Target, migration and invasion enhancer 1 from mosquitoes (Culicidae): MENIVKNENINVTPQTRVEIEYCNICNSKPQCLELATIIRERIPDAEVVCRSGRRGSFEVQINDTLVHSKLSSLAFPDYEQVVENVRNAKEGRPVQTVAQQPITECVVQ

Starting antibody Fv: VH: QVQLVQSGAEVKKPGASVKVSCKASGYTFTDHYMHWVRQAPGQGLEWMGYIIALFGETKYNEKFKGKATMTSDTSASTAYMELSSLRSDDTAVYYCARSRYIRPVAFHYWGQGTTVTVSS VL: DIVMTQSPSTLSASVGDRVTITCKASQSIIDGLAWYQQKPGKAPKLLISDATRLRSGVPSRFSGSGSGTEFTLTISSLQPDDFATYFCQQEYFNIFTFGQGTKLEIK

Heavy- and light-chain residues carry the prefixes H: and L:, and unprefixed residues belong to the target. Numbering is sequential along each chain. All structures and binding outcomes here came from computation, and none was measured.

The site was a set of strands and adjoining loops, where acidic residues lay alongside arginines and leucines. In the starting design, H:Arg98 and H:Arg100 of CDR-H3 formed salt bridges with Asp64 and Glu19 respectively, while H:Tyr101 and H:Ile102 lay against the strands. CDR-H1 met Asp64 and Leu66, and CDR-H2 met Leu71 and Ser72. H:Arg103 and L:Arg53 sat near target arginines.

## Step 1: CDR-H1

Against the baseline, initially the starting design, H:p.Asp31Ile was predicted to leave the Fv a poorer binder. H:Asp31 had rested against Leu66, and the variant could not be placed reliably on the target. Isoleucine would seem to suit a leucine neighbour, so that contact did not explain the loss.

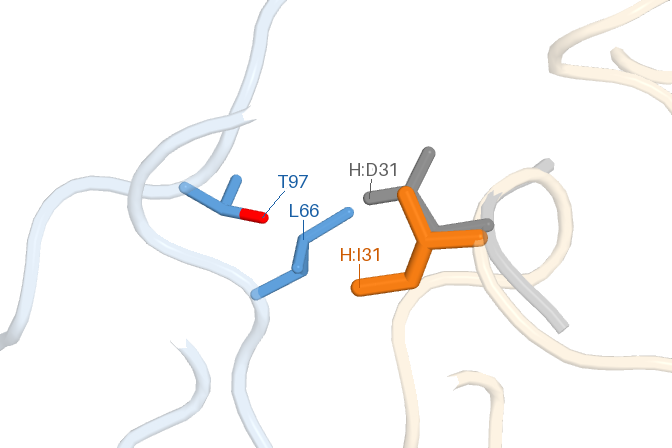
H:p.Asp31Ile near Leu66 and Thr97, with the old side chain gray, the new one orange and target residues blue. Each close-up shows one of several predicted models, with close polar atoms joined by dashes; some don't hold up in repeat predictions, and the text doesn't count them.

## Step 2: CDR-H3

The thing to know about H:p.Arg100His/H:p.Tyr101Trp was that it weakened the modelled interaction. H:Arg100 had paired with Glu19, while H:Tyr101 had hydrogen-bonded to Glu59 and Ser69. No dependable pose emerged. Histidine is shorter and mostly neutral, and tryptophan is bulkier and lacks the hydroxyl, so either could have been responsible.

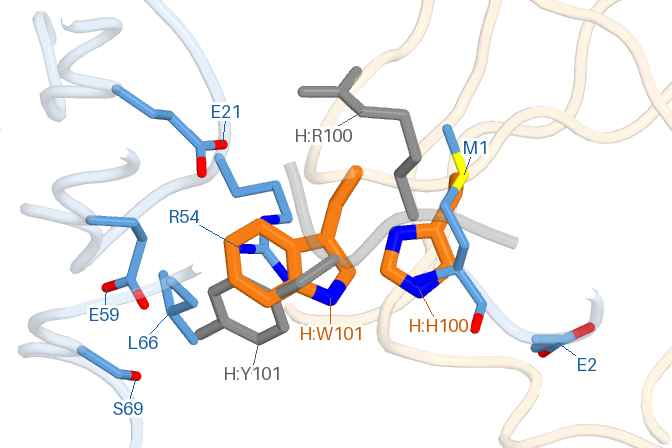
H:p.Arg100His/H:p.Tyr101Trp with Glu21, Arg54, Glu59, Leu66 and Ser69.

## Step 3: CDR-H3

Predicted affinity following H:p.Tyr101Asp turned out lower. The tyrosine ring had lain against Glu59 and Leu66. The variant's placement was uncertain, but aspartate probably sacrificed that packing while bringing negative charge to an acidic patch.

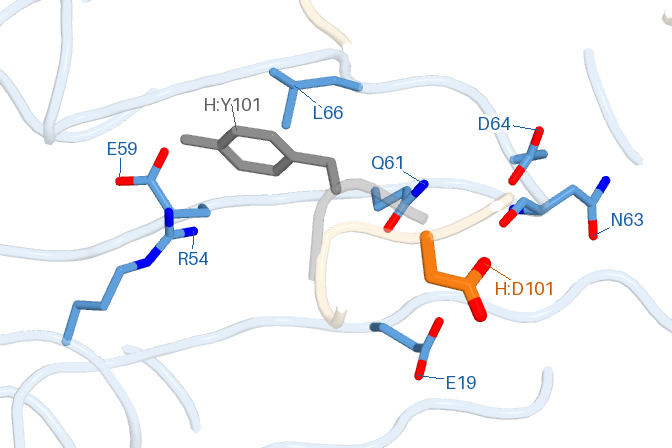
H:p.Tyr101Asp laid onto the baseline pose, near Glu59, Gln61 and Leu66.

## Step 4: CDR-H3

The H:p.Arg98Tyr mutation compromised computed affinity. No trustworthy complex was obtained, plausibly because neutral tyrosine could not replace the arginine's salt bridge with Asp64.

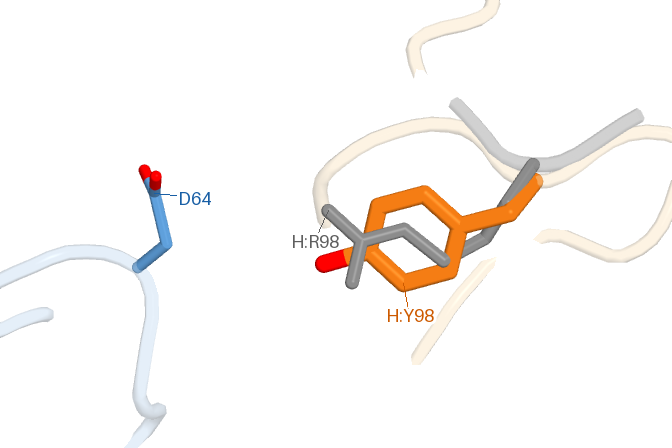
H:p.Arg98Tyr beside Asp64.

## Step 5: CDR-H1 and CDR-H3

As a variant of the baseline, H:p.Asp31Tyr/H:p.Ile102Arg was a weaker predicted binder. H:Asp31 had touched Leu66, and H:Ile102 had nestled among Glu19, Glu21, Glu59 and Gln61. Although arginine would complement those acids, the variant found no convincing pose. Fit may have mattered more than charge, but the effects of the two mutations could not be separated.

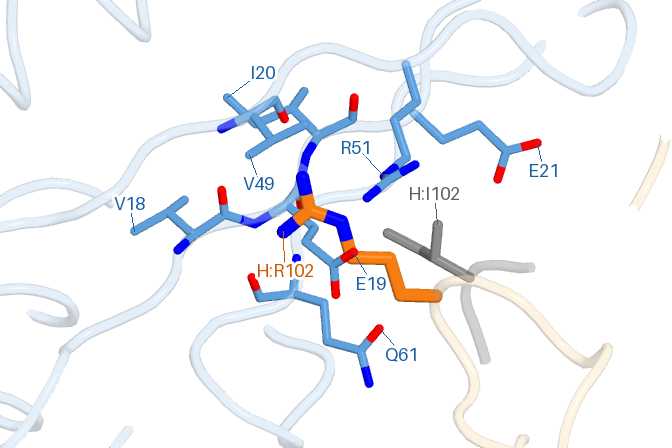
H:p.Ile102Arg laid onto the baseline pose, near Glu19, Glu21, Arg51 and Gln61.

## Step 6: CDR-H3

Against the baseline, H:p.Ile102Tyr was predicted to make a poorer binder. Besides its packing, H:Ile102 had made a backbone hydrogen bond to Gln61. The new contacts could not be established, though the ring may have been too large for the space. The starting design remained the baseline.

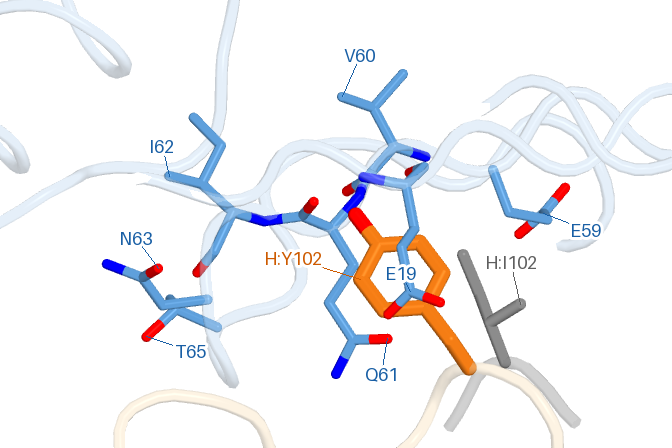
H:p.Ile102Tyr laid onto the baseline pose, near Glu19, Glu59 and Gln61.

## Step 7: CDR-H2

The main point about H:p.Phe55Leu was that it greatly strengthened the modelled interaction. Phenylalanine had contacted Leu71, whereas leucine reached both Leu71 and Ser72, suggesting that a smaller, branched hydrophobe fitted this loop better. The gain came despite the loss of the backbone hydrogen bond between H:Ile102 and Gln61. This variant became the baseline.

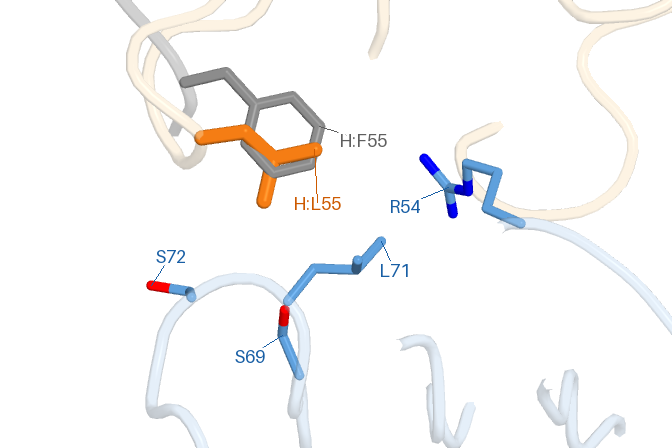
H:p.Phe55Leu with Arg54, Ser69, Leu71 and Ser72.

## Step 8: CDR-H3

Computed affinity following H:p.His108Asn turned out essentially unchanged. Neither side chain kept a consistent contact with the target, and the mutation was not retained at this step.

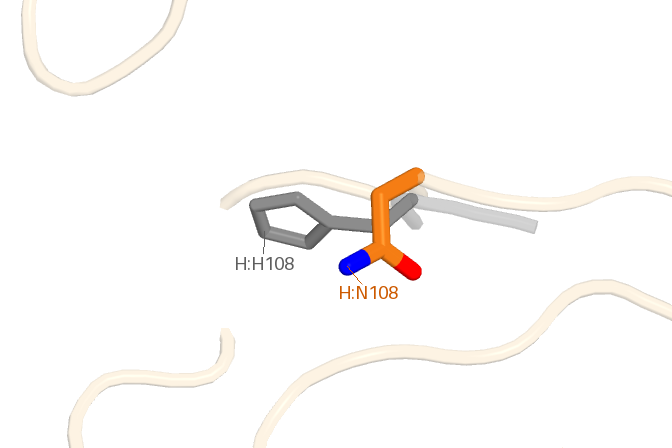
H:p.His108Asn, with no target residue close enough to draw.

## Step 9: CDR-H3 and CDR-L2

The H:p.Ile102Arg/L:p.Arg53Tyr mutations severely compromised predicted affinity. Replacing L:Arg53 might have eased repulsion from Arg17, yet the complex could no longer be modelled with confidence. Disrupted packing at H:Ile102 would agree with steps 5 and 6, although the light-chain mutation may also have contributed.

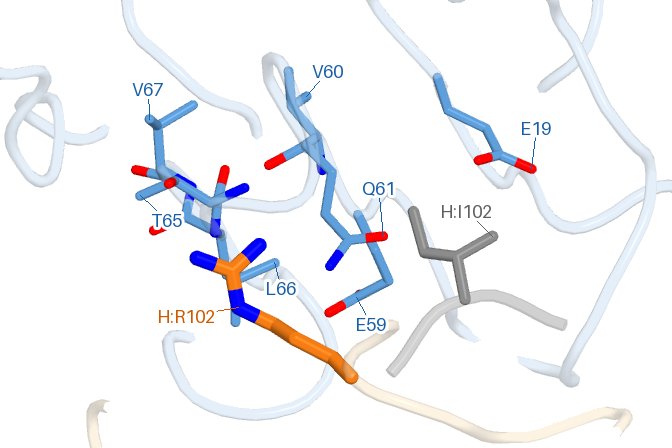
H:p.Ile102Arg laid onto the baseline pose, near Glu19, Glu59, Gln61 and Leu66.

## Step 10: CDR-H1 and CDR-H3

As a variant of the baseline, H:p.Asp31Phe/H:p.Arg100Asn was expected to bind far more weakly. H:Asp31 had contacted Leu66, and H:Arg100 by then bridged to both Glu19 and Asp64. The variant had no reliable placement. Short, neutral asparagine could not have supplied those salt bridges, a likely cost, though phenylalanine's share was unknown.

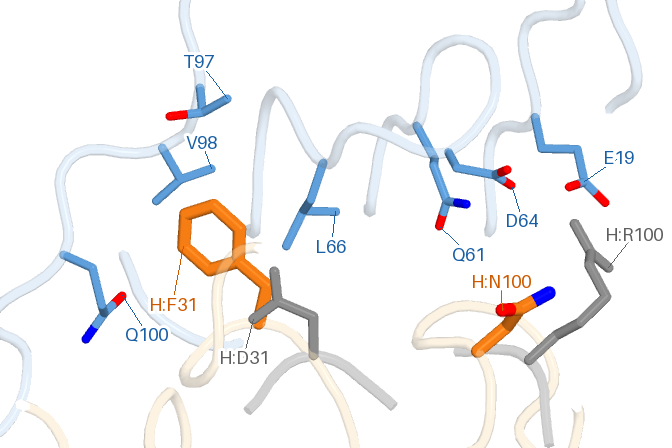
H:p.Asp31Phe/H:p.Arg100Asn with Glu19, Gln61, Asp64 and Leu66.

## Step 11: CDR-H3

Against the baseline, H:p.Arg103Lys was predicted to leave binding about the same. Lysine lay against Arg51 as arginine had, preserving both the packing and the closeness of like charges. The baseline kept arginine.

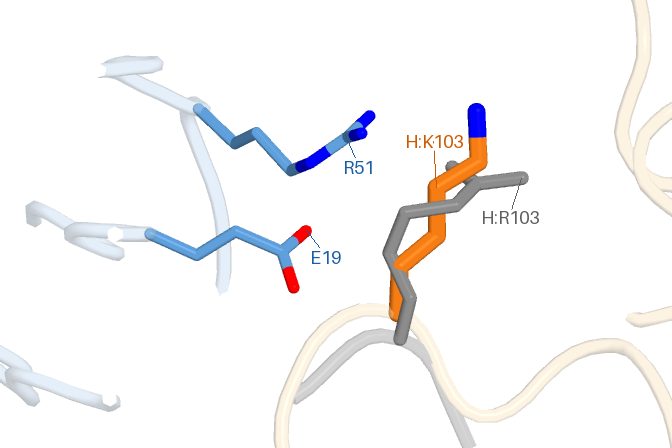
H:p.Arg103Lys near Glu19 and Arg51.

## Step 12: CDR-H2 and CDR-L1

The thing to know about H:p.Ile52Leu/L:p.Ile30Asp was that it strengthened the computed interaction. Neither isoleucine had engaged the target steadily. H:Leu52 only grazed Arg54, and L:Asp30 made no lasting contact.

Elsewhere, H:His32 regained a hydrogen bond to the Asp64 backbone seen in the starting design, and H:Arg100 settled against Asp64 while nearing the like charge of Arg17. The benefit may therefore have been indirect, and could not be assigned to either mutation. Both entered the baseline.

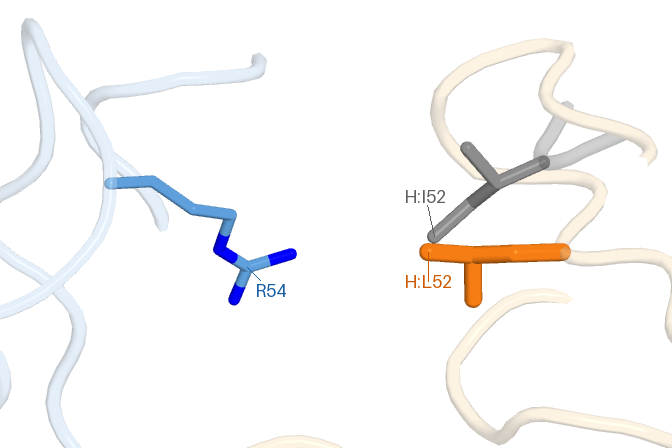
H:p.Ile52Leu beside Arg54.

## Step 13: CDR-H3

Predicted affinity following H:p.Tyr101Met/H:p.Arg103Glu turned out far lower. H:Tyr101 had contacted Arg54, Glu59 and Leu66 and hydrogen-bonded to Glu59, while H:Arg103 had leaned on Arg51. Glutamate might have attracted Arg51, but no credible pose resulted. Losing the tyrosine's ring and hydroxyl was a plausible cause, though it was not isolated. Neither mutation was kept.

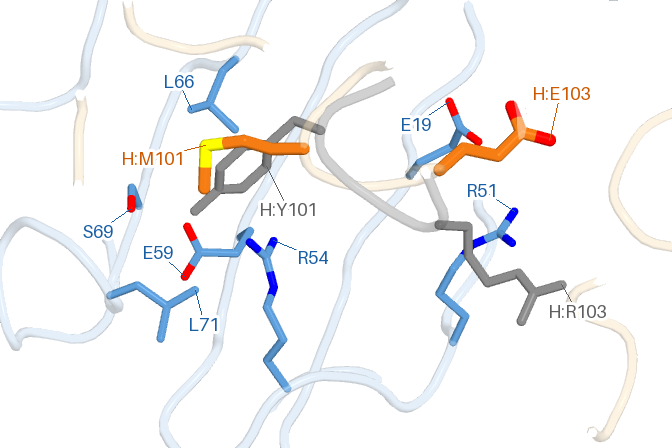
H:p.Tyr101Met/H:p.Arg103Glu with Arg51, Arg54, Glu59 and Leu66.

## Step 14: CDR-H3

The H:p.His108Asn mutation, repeated on the current baseline, boosted modelled affinity. Histidine had made no regular contact, whereas asparagine brushed Asp64, and H:Arg100 gained a hydrogen bond to the Asn63 backbone. The contrast with step 8 suggested an adjustment of the loop that depended on the mutations from step 12. This variant became the baseline.

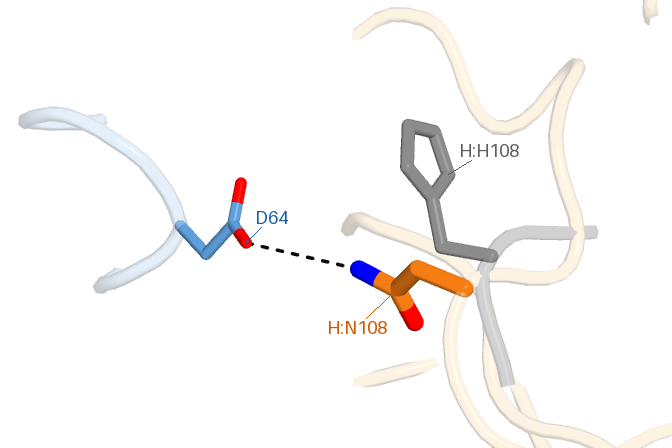
H:p.His108Asn beside Asp64.

## Step 15: CDR-H2

As a variant of the baseline, H:p.Thr58Ile was predicted to bind about equally well. Neither threonine nor isoleucine held a contact with the target, and threonine stayed.

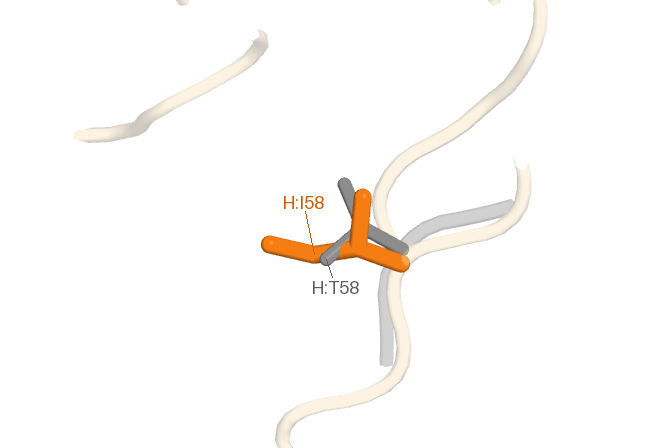
H:p.Thr58Ile, with no target residue near enough to show.

## The resulting design

The best design overall carried H:p.Ile52Leu/H:p.Phe55Leu/H:p.His108Asn/L:p.Ile30Asp. It was predicted to bind far better than the starting design, with a confidently modelled interface.

Final sequence: VH: QVQLVQSGAEVKKPGASVKVSCKASGYTFTDHYMHWVRQAPGQGLEWMGYILALLGETKYNEKFKGKATMTSDTSASTAYMELSSLRSDDTAVYYCARSRYIRPVAFNYWGQGTTVTVSS VL: DIVMTQSPSTLSASVGDRVTITCKASQSIDDGLAWYQQKPGKAPKLLISDATRLRSGVPSRFSGSGSGTEFTLTISSLQPDDFATYFCQQEYFNIFTFGQGTKLEIK

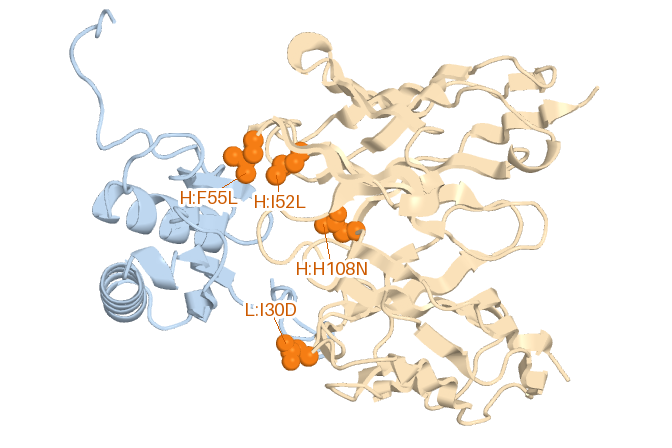
The whole final complex, with the target pale blue, the binder pale orange and side chains that differ from the start as orange spheres.

The predictions favored an interface centred on CDR-H3. Arginines met the target's acids, with H:Arg98 paired to Asp64 and H:Arg100 to Glu19 and Asp64. H:Tyr101 supplied a ring against Arg54 and Leu66 and a hydrogen bond to Glu59, while compact H:Ile102 fitted among the glutamates. Both also bonded to Gln61 through their backbones.

Around this core, leucine was favored over phenylalanine at H:55, facing Leu71 and Ser72. H:Asp31 rested on Leu66, H:His32 and H:Tyr33 hydrogen-bonded to the Asp64 backbone and Arg54 respectively, and salt bridges joined L:Asp50 to Arg17 and L:Arg53 to Glu47. H:Leu52 and L:Asp30 were favored as a pair, and H:Asn108 only once they were present. Lysine was tolerated at H:103, as was isoleucine at H:58.

The predictions argued against giving up the positive charge at H:98, putting an acid at H:101 or adding bulk at H:102. Every replacement of H:Asp31 or H:Arg100 also fared worse, though always alongside another mutation. Overall, they favored keeping the charged, closely packed core and refining the fit at its edges.